The target is the replicative DNA helicase of Caballeronia, possibly just one domain of it.

Target sequence: MIRYEQDRRTRAEQNLLSALLRKSENIRHCMNVRCDDFSHDQHGMIFASIRSLIDDGEAVNVESVHAHMQTWHRVNVSTYAYLLTLAELRIATCYTGLYAAAMLNGRKS

Starting nanobody, numbered sequentially along the chain: QVQLVETGGGLVQPGGSLRLSCTASGFTFSGRVMTWYRQAPGKQRELVAVIAGTGDITNYTDSVRGRFTISRDNTKNMVYLQMNSLKPEDTAVYYCNVFFQDSWGQGTQVTVSS

Predicted complex (target, then binder):
Amino acid sequence: MIRYEQDRRTRAEQNLLSALLRKSENIRHCMNVRCDDFSHDQHGMIFASIRSLIDDGEAVNVESVHAHMQTWHRVNVSTYAYLLTLAELRIATCYTGLYAAAMLNGRKS
Amino acid sequence: QVQLVETGGGLVQPGGSLRLSCTASGFTFSGRVMTWYRQAPGKQRELVAVIAGTGDITNYTDSVRGRFTISRDNTKNMVYLQMNSLKPEDTAVYYCNVFFQDSWGQGTQVTVSS
Repeated sequence: MIRYEQDRRTRAEQNLLSALLRKSENIRHCMNVRCDDFSHDQHGMIFASIRSLIDDGEAVNVESVHAHMQTWHRVNVSTYAYLLTLAELRIATCYTGLYAAAMLNGRKS
Repeated sequence: QVQLVETGGGLVQPGGSLRLSCTASGFTFSGRVMTWYRQAPGKQRELVAVIAGTGDITNYTDSVRGRFTISRDNTKNMVYLQMNSLKPEDTAVYYCNVFFQDSWGQGTQVTVSS
């Protein structure tokens, strides 16, 4: 289980995923982010499914991301609980670009 | 500090029912995702149910779907697990938890045996 307060990079990744789960059009503020930029494999997998749904013109929410992840990974109710927790984080979606920058900067240190 | 107190466990025959309760304190309960886990002897702790902060979204592990119901009362800071049609494989210590916390209560023992 990934902890929200573990470190600044992990928090930035969680905040970015939360923002996209709630307002997927904000992907335009993080077009330079790739799945392998995430420090946790689970975050990269979530992002890949979000990106795929956006590219296909599909809705992005906890249900659709979980269902999409099931098509190419073995996921369970713990994955669902994590997605739900991310979607309910108290963050401002207007900061999506800042969250992306913060996670990418943590990658370089 | 986060405190979680589980109650309502006991010994029950197969097919029986139990209702578990979890009292939570030390954090803002409303708006936090709450979970029930269980741990059988010799096994790792597993998530069995999850409920959204508002209570409107729930999900379950496949082995309990249709038999267990998670609910919450945000005015009392309580989470519940209604367990129906209990089976011997449901025997475990049950724990509630709030996501992003590594604090565990004592749990409550559920034993399903004839």

Every structure and effect on binding described here is a computed prediction, presumably a reasonable guess, and none has been measured.

Trial 1 applies V50->S/F100->R/D102->Q to the starting nanobody, our first template, and predicted affinity decreases sharply. In the template, V50 of CDR2 lies against target Y80 and A81. In CDR3, F100 touches target Y4, Y82, T85 and L89, and D102 forms a salt bridge with target R3. The variant cannot be placed reliably, perhaps because it gives up two hydrophobic side chains and a charge pair at once.

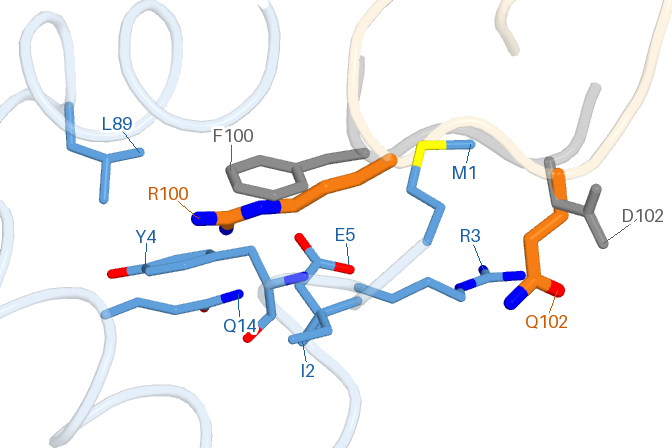
F100->R/D102->Q laid onto the template's pose near target R3, Y4 and L89, with old side chains gray, new ones orange and target residues blue. These views use one predicted model apiece and draw its polar contacts as dashes; the text goes by what most predictions agree on, which may be fewer bonds.

With A52->S/F100->L in trial 2, predicted affinity is essentially unchanged, so the template stays. Serine at CDR2 position 52 touches target L84 just as alanine does. L100 keeps target Y82 and trades the ring's other partners for R3, while the binder's F99 loses target T85. Phenylalanine at 100 appears to be replaceable.

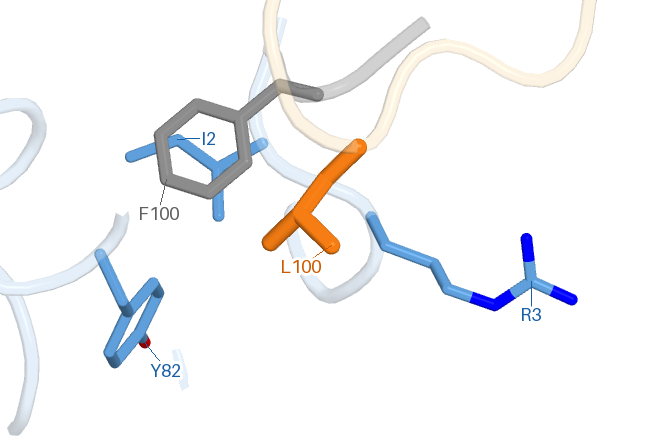
F100->L beside target I2, R3 and Y82, with the old binder laid onto the new pose.

Trial 3, V50->W/I57->V, is expected to be a much weaker binder. These CDR2 residues normally share target Y80, with I57 also reaching L84, and the variant has no dependable pose. Tryptophan may be too bulky to lie against the helix, though the shorter valine could also contribute.

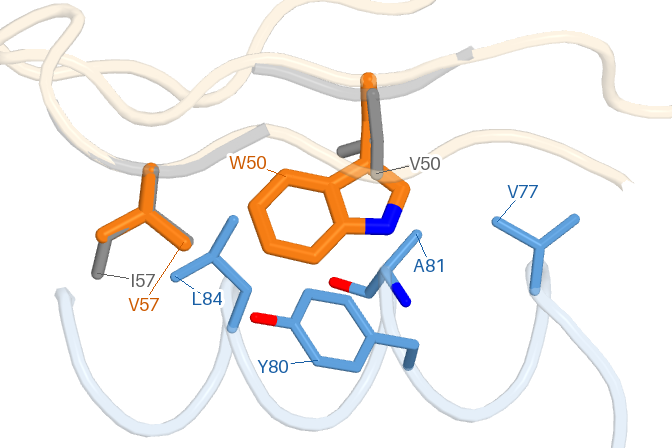
V50->W/I57->V laid onto the template's pose near target Y80, A81 and L84.

In trial 4, F99->Y/F100->W comes out level in the prediction and is not kept. Y99 retains the contacts with target M1, Y82 and T85, adds A81, and forms a hydrogen bond to the backbone of target S78. W100 keeps target Y4 and T85 but loses Y82 and L89, so a gain at one position may offset a loss at the other.

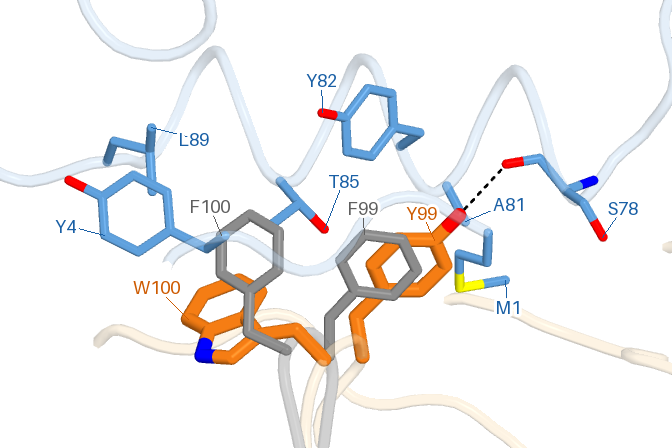
F99->Y/F100->W with target Y4, S78, A81, Y82 and T85.

Trial 5 introduces G55->T/I57->L in CDR2, and predicted affinity increases. G55 has no steady partner, and T55 only grazes target E88. L57 keeps target L84 but lets go of Y80, and F100 loses target Y4. The gains are next door: the binder's T54 now hydrogen-bonds to target E88 through both backbone and side chain, and V50 reaches L84. The pair may settle the loop more favorably around that glutamate. This variant becomes the template.

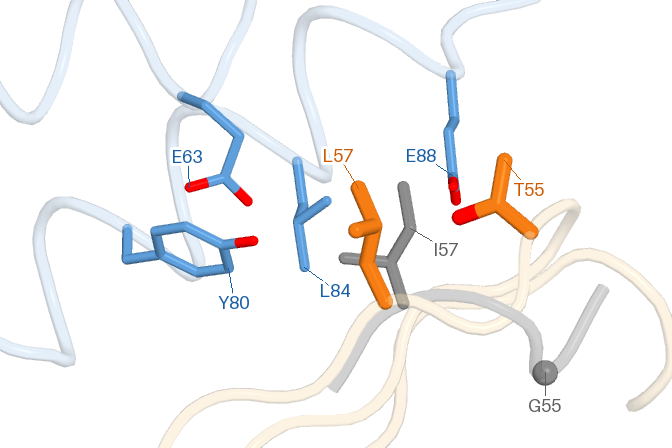
G55->T/I57->L with target E63, Y80, L84 and E88.

A52->S/T54->L/F99->Y, trial 6, comes out ahead in the prediction and becomes the template in turn. S52 still touches target L84 and adds a hydrogen bond to E88, whose carboxylate is a good partner for a hydroxyl. L54 gives up threonine's side-chain bond to E88 but keeps the backbone one. Y99 adds target A81 and F100 regains L89, although V50 and L57 lose L84. Since A52->S and F99->Y each appeared earlier in a neutral pair, the benefit may depend on context, and no single mutation can take the credit.

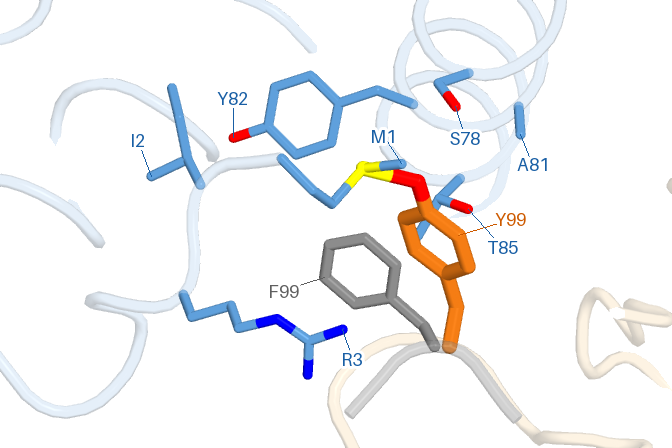
F99->Y with target M1, S78, A81, Y82 and T85.

For trial 7, V33->T/Y99->F, predicted affinity decreases steeply. In CDR1, T33 keeps valine's contact with target L84, loses T85, and forms hydrogen bonds to E88. Meanwhile the binder's S52 and L54 lose their bonds to that same glutamate, and F99 no longer touches target M1. A new hydrogen bond need not be a net gain when existing ones disappear, though the loss of the tyrosine hydroxyl may matter too.

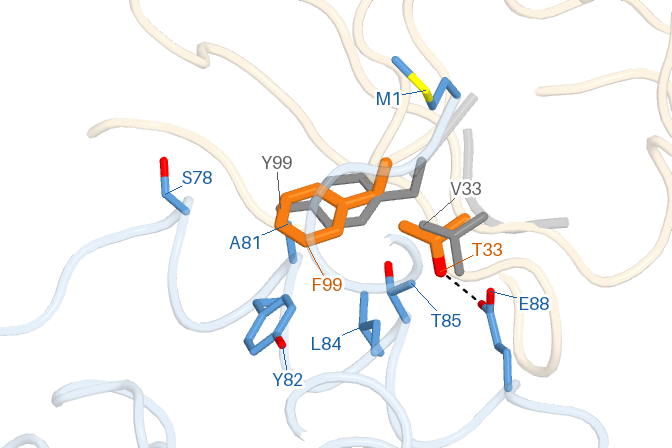
V33->T/Y99->F with target M1, Y82, L84, T85 and E88.

Trial 8 tests S52->V/Y99->L, which falls far behind in the prediction. No trustworthy pose emerges, so we can reason only from the template. Valine cannot donate serine's hydrogen bond to target E88, and leucine lacks the flat ring that spreads across target M1, A81, Y82 and T85.

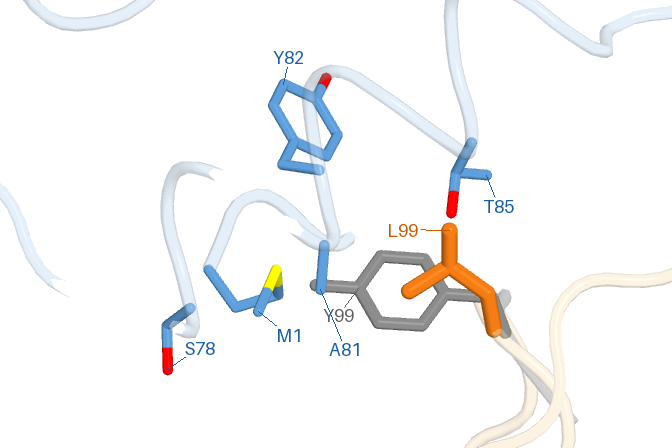
Y99->L laid onto the template's pose near target A81, Y82 and T85.

The variant in trial 9, V50->L/F100->N, is expected to be a far weaker binder, and its position on the target is uncertain. Asparagine puts a polar amide where F100 meets target Y82, T85 and L89. Leucine preserves the hydrophobic character of V50 but may be too long for the space beside target Y80 and A81. Serine, tryptophan and leucine at 50 have now each accompanied a large drop, suggesting a close fit for valine.

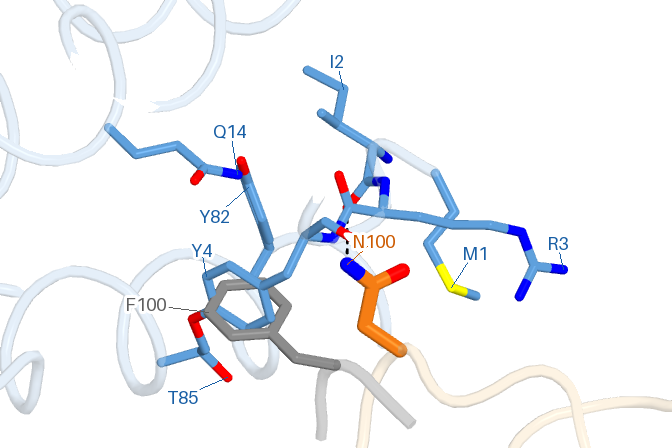
F100->N with target Y4, Y82 and T85.

Trial 10 brings N59->S/F100->R, and predicted affinity decreases. The shorter S59 in CDR2 keeps target Y80 but no longer reaches V77. R100 leaves target Y82, T85 and L89 for a salt bridge with E5. The binder's V50 and L57 regain target L84, while L54 loses its backbone bond to E88. An exposed salt bridge competes with water and may be too little to make up for these losses.

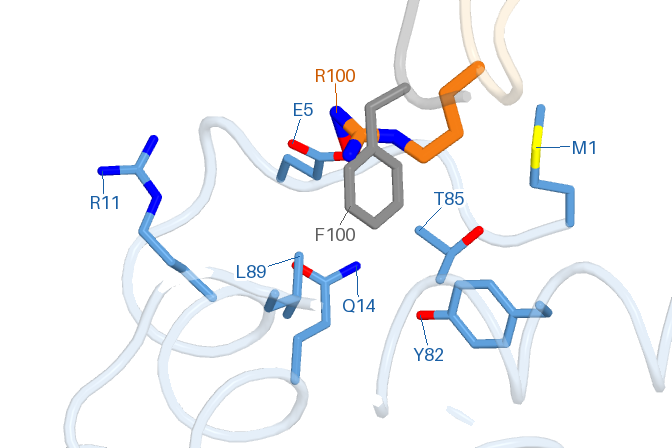
F100->R with target E5, Y82, T85 and L89.

S52->V/N59->Y comes out far behind in the prediction in trial 11, without a reliable pose. Valine again removes the hydroxyl that binds target E88 and adds a branched side chain beside L84. Tyrosine demands much more room than N59 takes next to target V77 and Y80. Either could be responsible, although S52->V is shared with the large drop in trial 8.

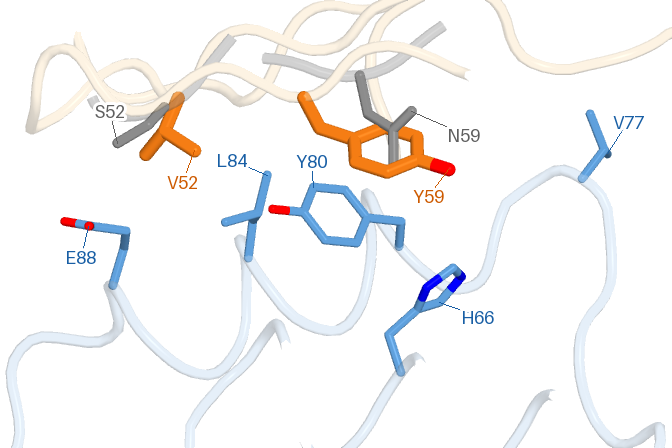
S52->V/N59->Y with target V77, Y80, L84 and E88.

Trial 12, F29->I/F100->G, is expected to be a stronger binder and takes over as the template. CDR1 position 29 has no steady target contact before or after. G100 gives up target Y82, T85 and L89 and only brushes M1 and R3. Its neighbor Y99 loses target T85 but gains the hydrogen bond to the S78 backbone, and L57 returns to target L84. Glycine's flexibility may let CDR3 seat the tyrosine better, though an indirect effect of I29 is also possible.

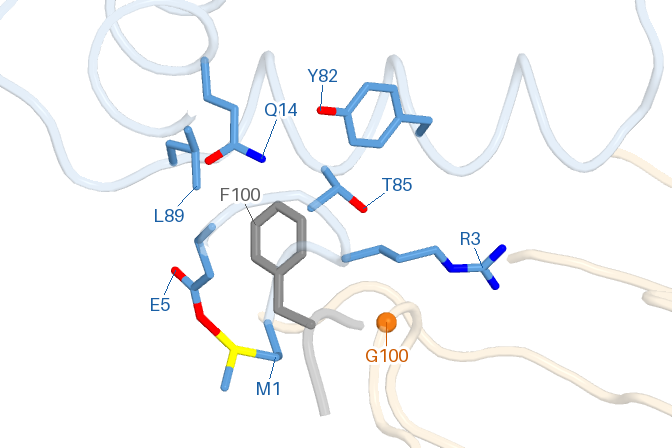
F100->G with target M1, R3, Y82, T85 and L89.

With S52->G/L54->G in trial 13, the design comes out behind in the prediction. G52 hardly reaches target L84 or E88, and serine's hydrogen bond is gone. G54 offers E88 a backbone hydrogen bond but has no side chain to rest against it as leucine does. The extra glycines may also make CDR2 more costly to hold in one shape.

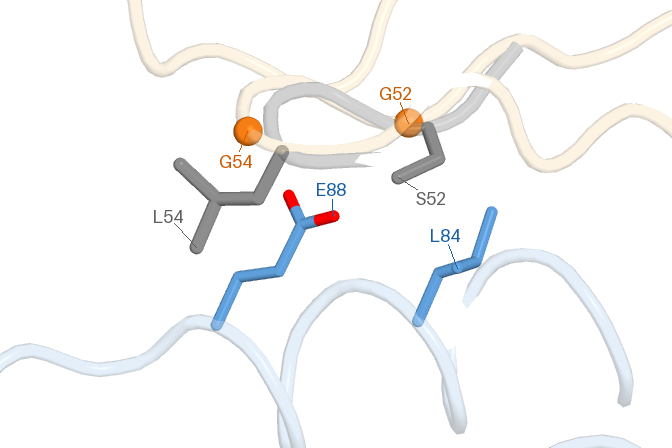
S52->G/L54->G with target L84 and E88.

Predicted affinity decreases in trial 14, which makes G53->T/Y99->V. In CDR2, the backbone of G53 hydrogen-bonds to target E88, whereas T53 has no lasting contact, perhaps because threonine resists the backbone angles that glycine allows. V99 touches only target T85, giving up A81, Y82 and the bond to S78. Both loops therefore lose a polar anchor.

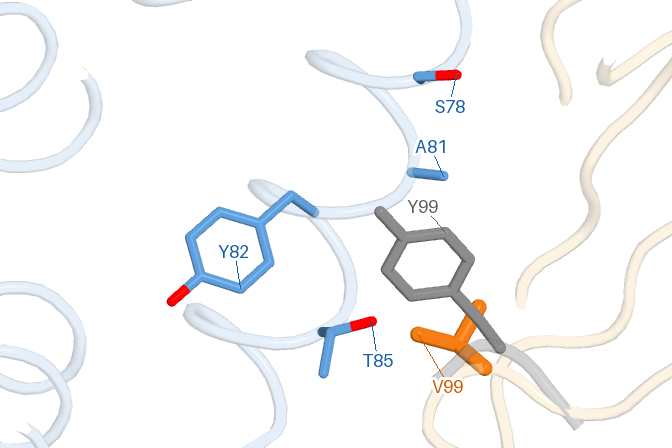
Y99->V with target S78, A81, Y82 and T85.

Trial 15 makes V33->F/T55->Y, and the result is expected to be a much weaker binder, with no settled pose. T55 sits at the fringe, just skimming target E88, while V33 rests directly against target L84. Crowding by the ring at 33 is thus the more natural suspicion, but the pair cannot be separated.

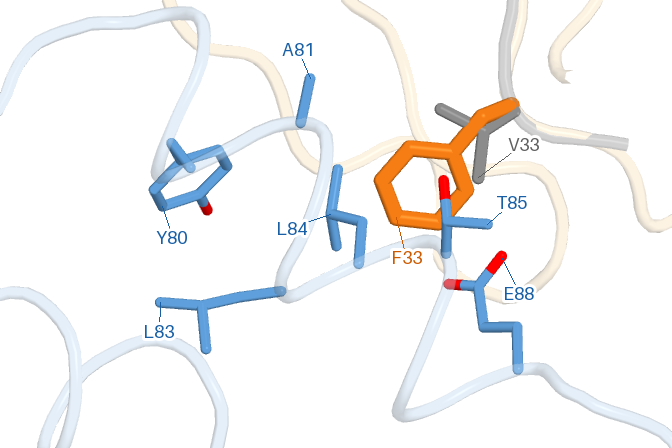
V33->F laid onto the template's pose near target L84, T85 and E88.

In trial 16, S52->K/Y99->W, predicted affinity decreases greatly and the binder cannot be placed with any certainty. Lysine might seem a good match for target E88, but it is probably too long for the spot serine occupies beside L84. Tryptophan remains aromatic, yet it is wider than tyrosine and lacks the hydroxyl suited to the backbone of target S78.

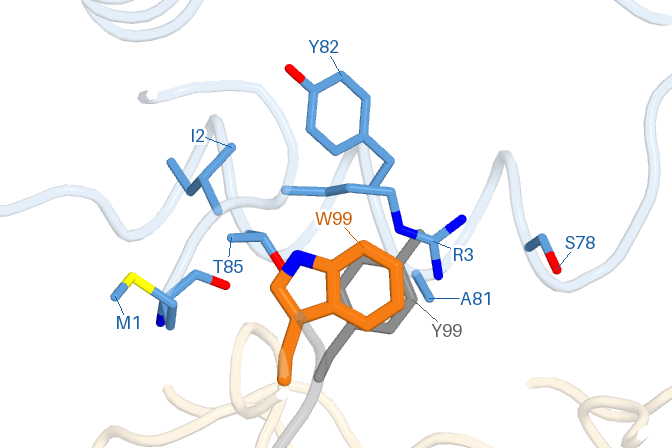
Y99->W laid onto the template's pose near target S78, A81 and Y82.

L57->Y/Y99->R, trial 17, lands far behind in the prediction, also without a dependable pose. In the template, L57 lies against target E63 and L84, where a rigid ring may fit poorly. Arginine replaces the aromatic surface against target A81 and Y82 with a flexible, charged chain that has no obvious acidic partner among Y99's contacts.

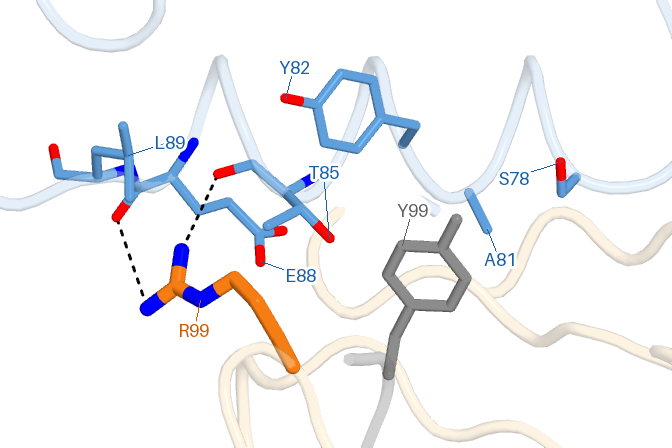
Y99->R with target S78, A81, Y82 and T85.

Trial 18 combines L54->M/L57->Y/G100->R and is expected to be a far weaker binder. M54 touches target E88 as leucine does, and Y57 keeps target E63 but loses L84. R100 contacts target I2 and Y82 and hydrogen-bonds to the I2 backbone. Those additions bring no net benefit, and the contacts alone do not explain so large a drop.

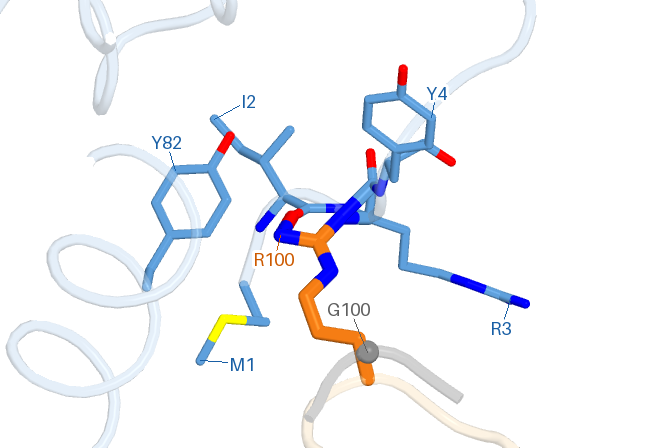
G100->R with target I2, R3 and Y82.

The best design overall is the template from trial 12, carrying F29->I/A52->S/T54->L/G55->T/I57->L/F99->Y/F100->G. It comes out far ahead of the starting nanobody in the prediction, and its interface is modelled with confidence.

Final sequence: QVQLVETGGGLVQPGGSLRLSCTASGFTISGRVMTWYRQAPGKQRELVAVISGLTDLTNYTDSVRGRFTISRDNTKNMVYLQMNSLKPEDTAVYYCNVYGQDSWGQGTQVTVSS

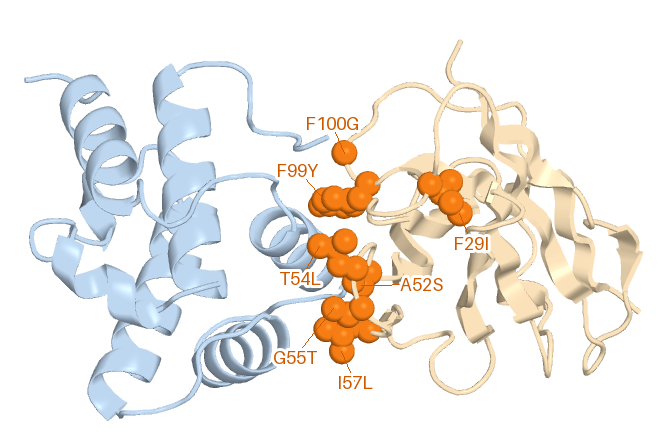
The whole final complex, with the target pale blue, the binder pale orange and side chains that differ from the start as orange spheres.

The predictions favor a binder that covers the target's helical face from V77 to E88 with modest, mostly hydrophobic side chains. The binder's V33, V50 and L57 gather around target L84, and V50 also covers Y80 and A81. Framework L47 meets target V77 and S78, and N59 meets V77 and Y80.

Two polar anchors complete that surface. Target E88 takes hydrogen bonds from the binder's small S52 side chain and G53 backbone, with L54 alongside. In CDR3, tyrosine is favored at 99, lying against target A81 and Y82 while bonding to the S78 backbone. Position 100 needs no large side chain, and the best design has glycine there.

The predictions discourage bulk at binder positions 33, 50, 52, 57 and 59, polar replacements for V33 or V50, removal of the serine at 52, a side chain at 53, replacement of Y99, and arginine at 100. Because every mutation came with others, these preferences are inferences from combinations. They suggest protecting the snug fit around target L84 and the bonds to E88 and S78 before reaching for new contacts at the edge.